# A two-helix minibinder on the strands of a THAP4-like beta-barrel

The face of a beta-sheet poses a mixed chemical problem: a binder must cover nonpolar side chains without stranding the polar and charged groups among them. The target here was a THAP4-like heme-binding beta-barrel domain-containing protein from flowering plants (Mesangiospermae). Its site combined valine, leucine and alanine with threonine, glutamine and both acidic and basic residues.

Target sequence: MRKESNRRSDQQKKSPGIETETPKKMEGGGAPAPAAPPPAPHPAVAPLAFLLGKWRGEGEGSFPTISPFRYGEELVFSHHPSKPVISYTQRTWKPASGEPMHAESGYWRPRPDGSVEVVISQSTGLAEVQKGSFDAEKKTLTLQSELVGNASKVKQITRAFQLVDGELSYVVQMATITTSLQPHLKALLKKI

Starting design, a 64-residue minibinder: SEDDMNEAELRAAFHKAFLEFAALIRERRRIMGSPNGGKPSPEFEAKYERAFEKVLRLAYKLFQ

Folding the sequences together gives this model.
């Protein structure tokens, strides 16, 4: 009965024989209304609307104790227009083989005063509570970890993002119990 | 110097530094993705690393 593969339970009414299944309108006897434009983002999310969507590209990583490496990456930022929160997912892979490397997910909660709070769960078991600020006009955002949980070595993670000519770039720093805050990751992603 | 900048000046400097770094990322990819698989010069790599460090330094100051 319940289809485990989808959450379409909120729509059991529209079928191809009923108008409005798709945004594209069929011209019929009872001229259907044009497809509505996408809803505006929630007011709290609107200043960060430049993040929304799917992004793909490459990054590079290193650390004093780690040999340099490269990775492919996809980020997805999405939201429901009625909610003041952005859903976030990330995955990486080895560029040559496509083998999965790292994944994380979480929620970004921007506030009207220009602050932002983020929670992230990493596939390694590490958890982050990040706090910071954004500049909607310059399309920049900076985060510093308030809490790094489930980690024996990692003490601090910072993240900075900017949209540059339609591409999303970020840099990450990391500190450990033995190493002060040092560069870790950098990337540039295209919207897809 | 950056140590004497107020928050607004730091944000402007950070924005500019990040723009410059992103341009170097794009150029580095162009060099490496050429049909011949080019390699950035040592001079370019040094410039690229200095730009990366500048972005990180300015971001760190904004956290203070």
């Amino acid at each position: 009965m319940r289809k485990e593969s989808n959450r379409r339970s909120d729509q059991q009414k529209k079928s191809p024989g009923i108008e409005t299944e798709t945004p594209k309108k069929m011209e019929g006897g009872g001229a259907p209304a044009p497809a509505a434009p996408p809803p505006a983002p929630h007011p709290a999310v609107a200043p960060l609307a430049f993040l929304l969507g799917k992004w793909r590209g490459e990054g590079e990583g290193s650390f004093p104790t780690i040999s340099p490496f490269r990775y492919g990456e996809e980020l997805v930022f999405s939201h429901h227009p009625s909610k003041p929160v952005i859903s976030y997912t990330q995955r990486t892979w080895k560029p040559a083989s496509g083998e999965p490397m790292h994944a994380e997910s979480g929620y970004w909660r921007p506030r009207p005063d220009g602050s932002v709070e983020v929670v992230i769960s990493q596939s390694t078991g590490l958890a982050e509570v990040q706090k910071g600020s954004f500049d909607a006009e310059k399309k920049t955002l900076t985060l510093q970890s308030e809490l790094v949980g489930n980690a024996s070595k990692v003490k601090q993670i910072t993240r900075a993002f900017q949209l540059v000519d339609g591409e999303l770039s970020y840099v990450v720093q990391m500190a450990t119990i033995t190493t002060s805050l040092q560069p870790h990751l950098k990337a540039l992603l295209k919207k897809i | 110097s950056e140590d004497d900048m107020n928050e607004a000046e730091l944000r402007a400097a950070f924005h500019k530094a990040f723009l410059e770094f992103a341009a170097l990322i794009r150029e580095r990819r162009r060099i490496m993705g050429s049909p011949n698989g080019g390699k950035p010069s040592p001079e370019f790599e040094a410039k690229y690393e200095r730009a990366f460090e500048k972005v990180l330094r300015l971001a760190y100051k904004l956290f203070q």

All structures and binding effects described here came from computation, and none from measurement.

In the starting model, binder helix 1 ran from around target K138 and T140, across A160 and V164, to L188. Helix 2 lay beside it, reaching from target K186 and V171 to Q144 and T158. Each trial made one mutation in the incumbent, the best binder design up to that point, and a mutation was carried forward only where stated.

## Trial 1: L19R

Binder L19, in helix 1, rested against target V164. With L19R, predicted binding improved, and the variant became the incumbent. R19 kept the V164 contact and added a backbone hydrogen bond to target Q162, although binder R26 lost its salt bridge to target D165. Arginine may suit this spot because its aliphatic stem can cover the valine while its charged tip stays solvated.

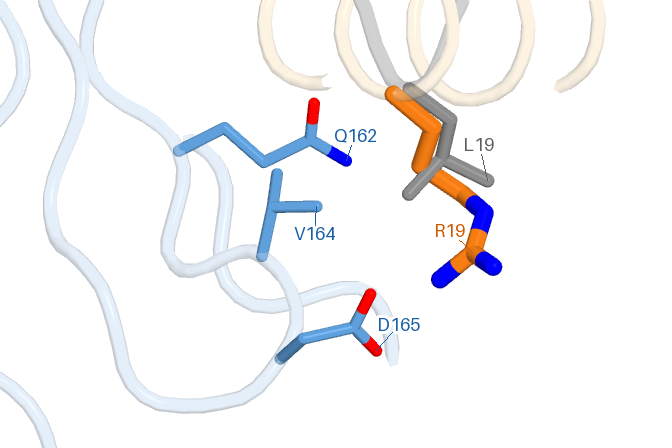
L19R beside target Q162, V164 and D165, with the old side chain in gray, the new one in orange and target residues in blue. Here and below, any dashes link polar atoms that lie close in one sampled model; the discussion ignores those that don't recur across predictions.

## Trial 2: R29G

Binder R29, in helix 1, lay against target E58 and L188 and hydrogen-bonded to the backbone of both. For R29G, the prediction was greatly weakened binding relative to the incumbent. The variant could not be placed reliably on the target. Glycine has no side chain to make those bonds, and it probably also destabilized the helix.

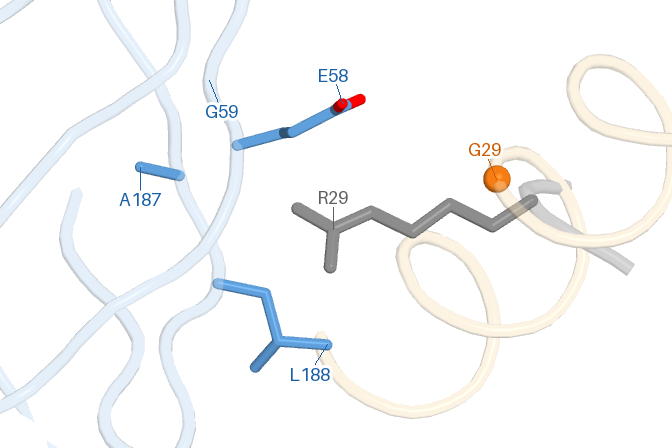
R29G with target E58, G59, A187 and L188.

## Trial 3: L56Y

Binder L56, in helix 2, sat against target V171, Q173 and P183. The modelled effect of L56Y was a much looser hold on the target. No dependable bound arrangement emerged. A space that accommodated leucine may have been too tight for a long, rigid ring tipped with a hydroxyl.

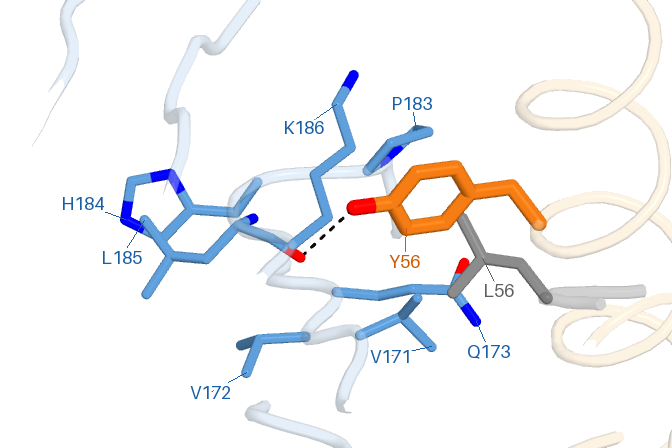
L56Y among target residues including V171, Q173, P183 and K186.

## Trial 4: R26Q

Binder R26, in helix 1, formed a salt bridge with target E167, hydrogen-bonded to the V164 backbone and touched L188. With R26Q, computed binding came out far weaker than for the incumbent. The complex was too uncertain for contacts to be assigned. Glutamine can donate hydrogen bonds but is shorter and neutral, suggesting that this acidic part of the target called for charge, reach or both.

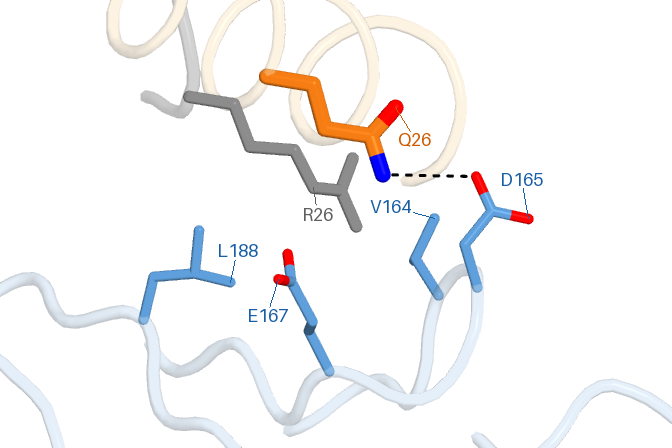
R26Q near target V164, D165, E167 and L188.

## Trial 5: R26F

The same arginine, with its links to target V164, E167 and L188, was replaced by phenylalanine. The R26F variant suffered a large loss of predicted affinity and had no well-defined position on the target. A ring could in principle cover the nearby valine and leucine, but it apparently could not substitute for the salt bridge and hydrogen bond.

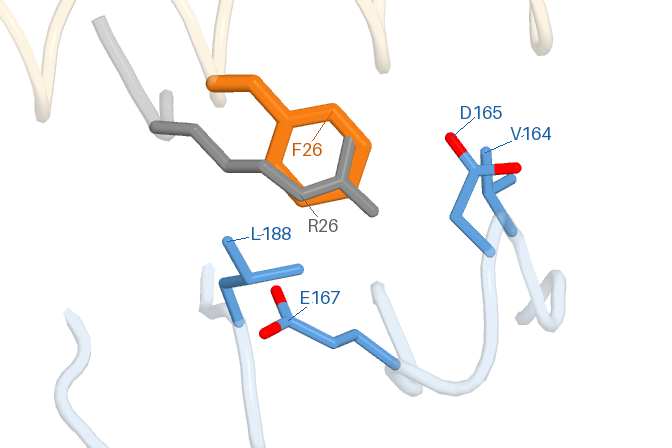
R26F near target V164, D165, E167 and L188.

## Trial 6: A22G

The methyl group of binder A22, in helix 1, met target V164. The A22G variant was expected to lose much of its affinity for the target. Its binding geometry remained unresolved. Glycine both removes a close nonpolar contact and makes a helix more flexible, and either effect could have contributed.

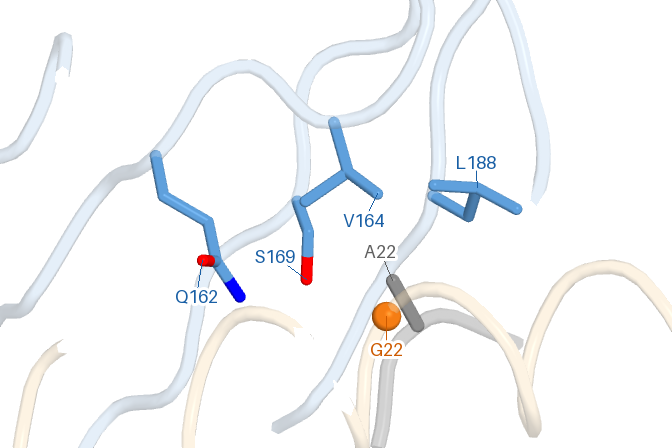
A22G with target Q162, V164, S169 and L188.

## Trial 7: A59G

Binder A59, in helix 2, only grazed target T142 and A160. With A59G, predicted binding weakened. G59 made no persistent target contact; elsewhere, binder F14 lost contact with target T140 and binder R26 regained its salt bridge to target D165. Since the alanine touched so little, its value may have lain in keeping the helix firm.

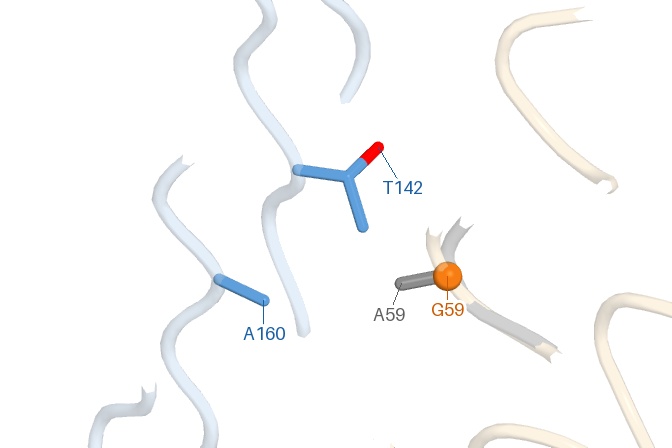
A59G opposite target T142 and A160.

## Trial 8: H15W

Binder H15, in helix 1, leaned on target K138 and hydrogen-bonded to Q162 through both backbone and side chain. For H15W, the calculation indicated severely weakened binding relative to the incumbent. It gave no trustworthy structure of the complex. The bulky indole probably crowded this position and could not reproduce the polar interactions of histidine.

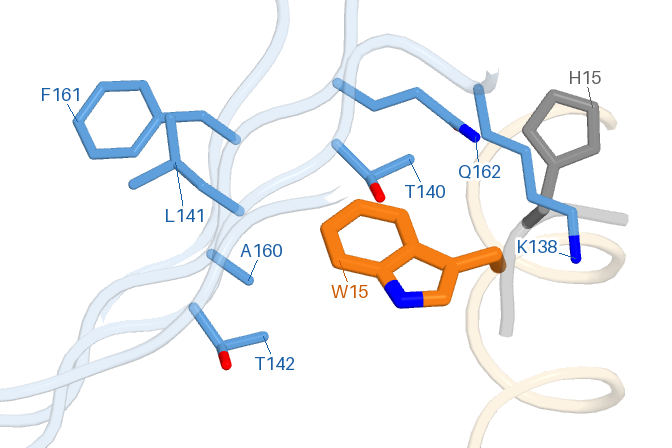
H15W among target residues including K138, T140 and Q162.

## Trial 9: I25A

Binder I25, in helix 1, pressed against target L188. The predicted effect of I25A was a much tighter hold, and L19R/I25A became the incumbent.

A25 only brushed L188, but other contacts shifted. Binder R26 recovered its salt bridge to target D165, binder R29 gained one to target E167, and binder H15 reached target T140. In exchange, binder F14 lost target T140, binder F18 lost target Y170, and H15 gave up a hydrogen bond to target Q162. Removing the branched side chain plausibly let the helix settle so that its arginines paired better with the target's acids. Alanine's greater helix propensity may also have helped.

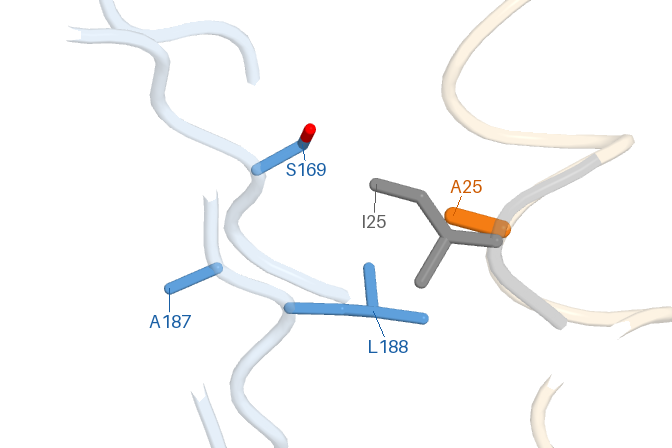
I25A beside target S169, A187 and L188.

## Trial 10: R26K

Binder R26 now formed salt bridges with both target D165 and E167, and lay along E167 and L188. With R26K, modelled binding came out weaker than for the incumbent. K26 retained that packing and the D165 bridge, and hydrogen-bonded to the target V164 backbone, but lacked the E167 bridge. The penalty was milder than the earlier ones for glutamine and phenylalanine, suggesting that positive charge mattered and that arginine's broad guanidinium group best engaged both acids.

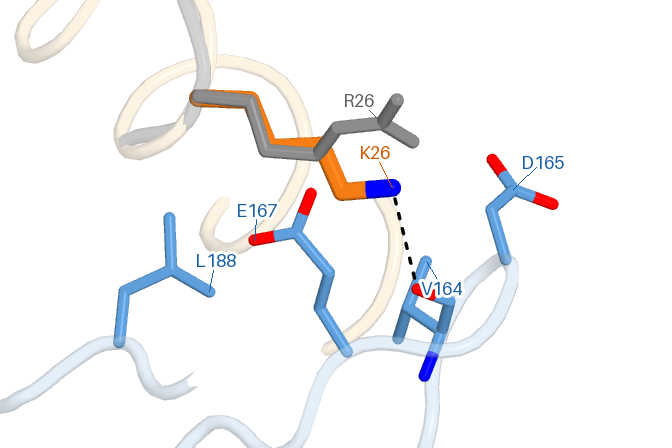
R26K near target V164, D165, E167 and L188.

## Trial 11: F18R

Binder F18, in helix 1, covered target A160, F161, Q162, S169 and V171. The F18R variant lost a great deal of predicted affinity, and no credible binding mode was found. Arginine would have put a charge on an uncharged patch of sheet, probably at a heavy cost in desolvation.

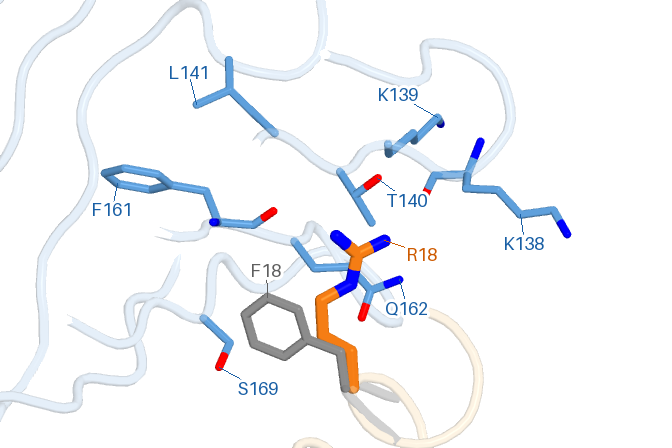
F18R laid onto the earlier design's pose, with target residues including K138, T140, F161, Q162 and S169.

## Trial 12: F18L

Leucine was next substituted for the same ring, which spanned the strands carrying target A160 and V171. The F18L variant was expected to bind the target far more weakly. Its placement was too doubtful to interpret. Nonpolar character alone therefore seemed insufficient, perhaps because leucine lacks the broad, flat face of phenylalanine.

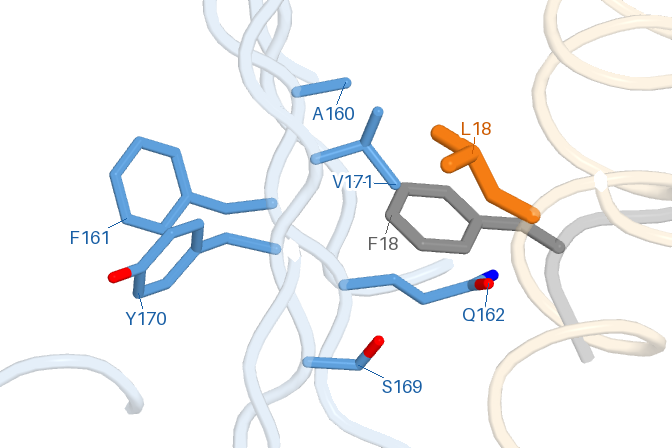
F18L over target A160, F161, Q162, S169, Y170 and V171.

## Trial 13: R19W

In the incumbent, binder R19 made a backbone hydrogen bond to target Q162. With R19W, computed binding weakened. W19 touched target V164 but lacked the hydrogen bond, much as the original leucine had. Both nonpolar residues thus trailed arginine, implying that covering the valine was worth less than having a polar, positive residue near the target's acids.

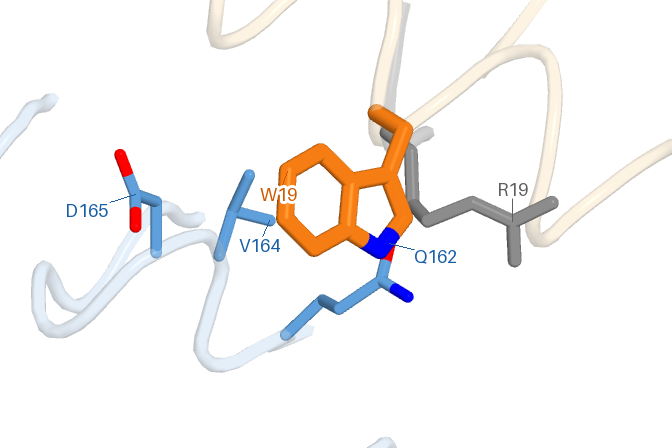
R19W beside target Q162, V164 and D165.

## Trial 14: F18Y

This mutation added a hydroxyl to binder F18, whose ring lay across target A160, F161, Q162, S169 and V171. For F18Y, the prediction was sharply weakened binding relative to the incumbent. No reliable complex was obtained. The hydroxyl may have found neither room nor a hydrogen-bond partner. Together with the arginine and leucine results, this pointed to a patch selective for both shape and polarity.

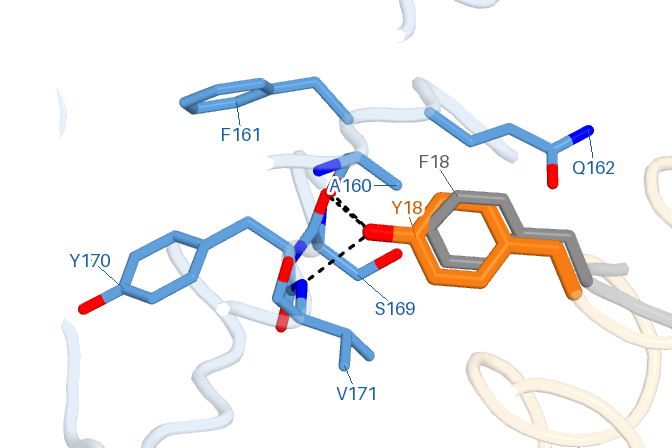
F18Y over target A160, F161, Q162, S169, Y170 and V171.

## Trial 15: F63M

Binder F63, at the end of helix 2, contacted target T142, L143, Q144 and T158. The modelled effect of F63M was a tighter hold, and the mutation joined L19R/I25A in the incumbent. M63 kept T142, Q144 and T158, lost L143 and gained no new partner, so the contacts alone did not explain the improvement. A flexible thioether may simply have fitted this rather polar surface more easily than a rigid ring.

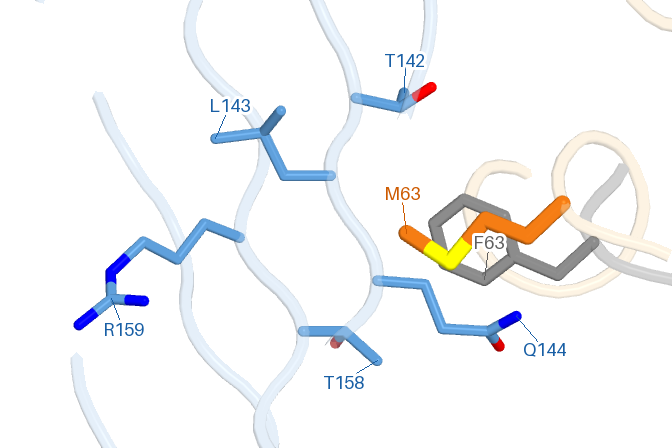
F63M with target T142, L143, Q144, T158 and R159.

## Trial 16: F52W

Binder F52, in helix 2, nestled against target V171, P183, L185 and K186. With F52W, predicted binding came out weaker than for the incumbent. W52 kept those partners and added target H184, while binder R26 gained packing against target D165 but lost its salt bridge to E167. The larger ring may have shifted the binder enough to disturb that distant charge pair.

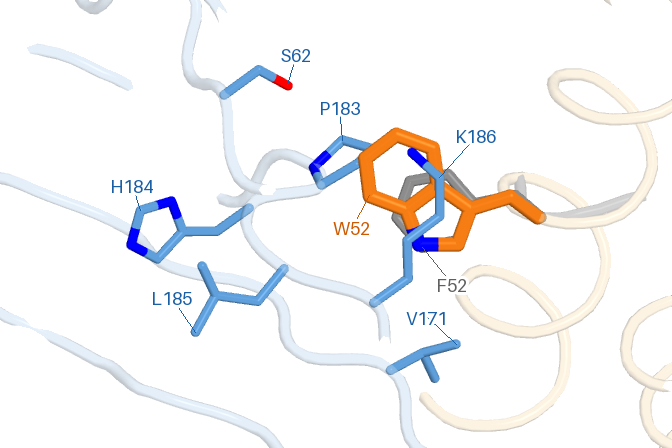
F52W among target S62, V171, P183, H184, L185 and K186.

## Trial 17: R29Q

Binder R29 formed a salt bridge with target E167 and touched L188, but also sat near the like charge of target K190. The R29Q variant lost affinity in the model. Q29 retained only the L188 contact, so the salt bridge apparently outweighed any repulsion. The loss was smaller than that seen earlier with glycine, perhaps because glutamine preserved some packing and the stability of the helix.

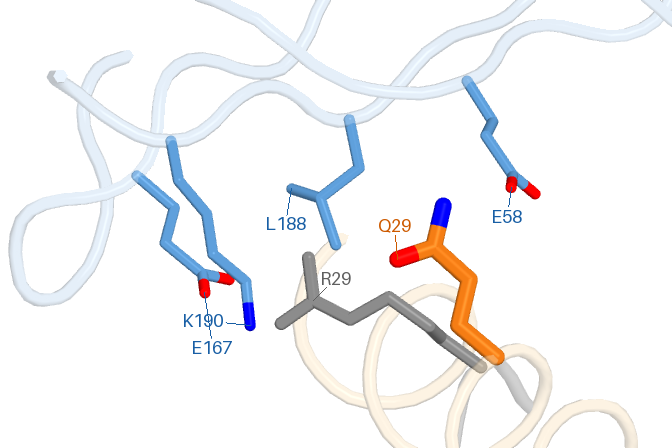
R29Q with target E58, E167, L188 and K190.

## L19R/I25A/F63M and the preferences of the site

The best design overall carried L19R/I25A/F63M. It was predicted to bind far better than the starting design, and its interface was modelled with confidence.

Final sequence: SEDDMNEAELRAAFHKAFREFAALARERRRIMGSPNGGKPSPEFEAKYERAFEKVLRLAYKLMQ

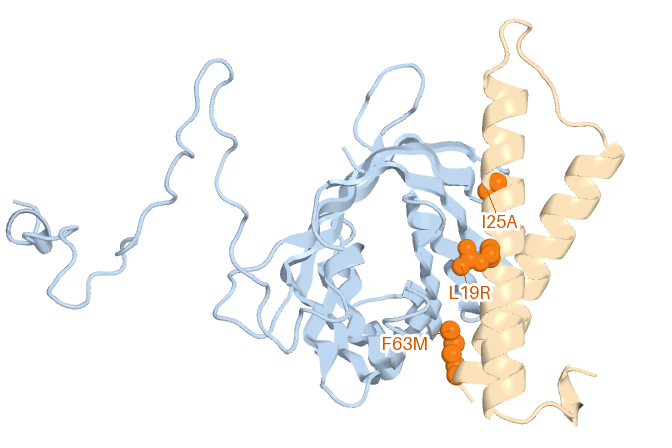
The whole final complex, with the target in pale blue, the binder in pale orange and the side chains that differ from the start as orange spheres.

The predictions favored a closely fitted nonpolar core over target A160, V171 and P183: phenylalanine at binder positions 18 and 52, and leucine at 56. Beside it, they favored arginine at binder positions 26 and 29, facing the acidic patch of target D165 and E167, and at 19, near target Q162. Alanine was preferred at binder positions 22, 25 and 59, histidine at 15, and methionine at 63, over the target's threonines. Binder R28 and E49 also formed salt bridges, with target E60 and K186 respectively, but were never varied.

The predictions disfavored glycine in the helices, larger aromatics at binder positions 15, 52 and 56, every tested replacement of binder F18, and removal of positive charge at 19, 26 or 29. On this sheet, computed binding appeared to reward fit and well-placed charge pairs more than added bulk.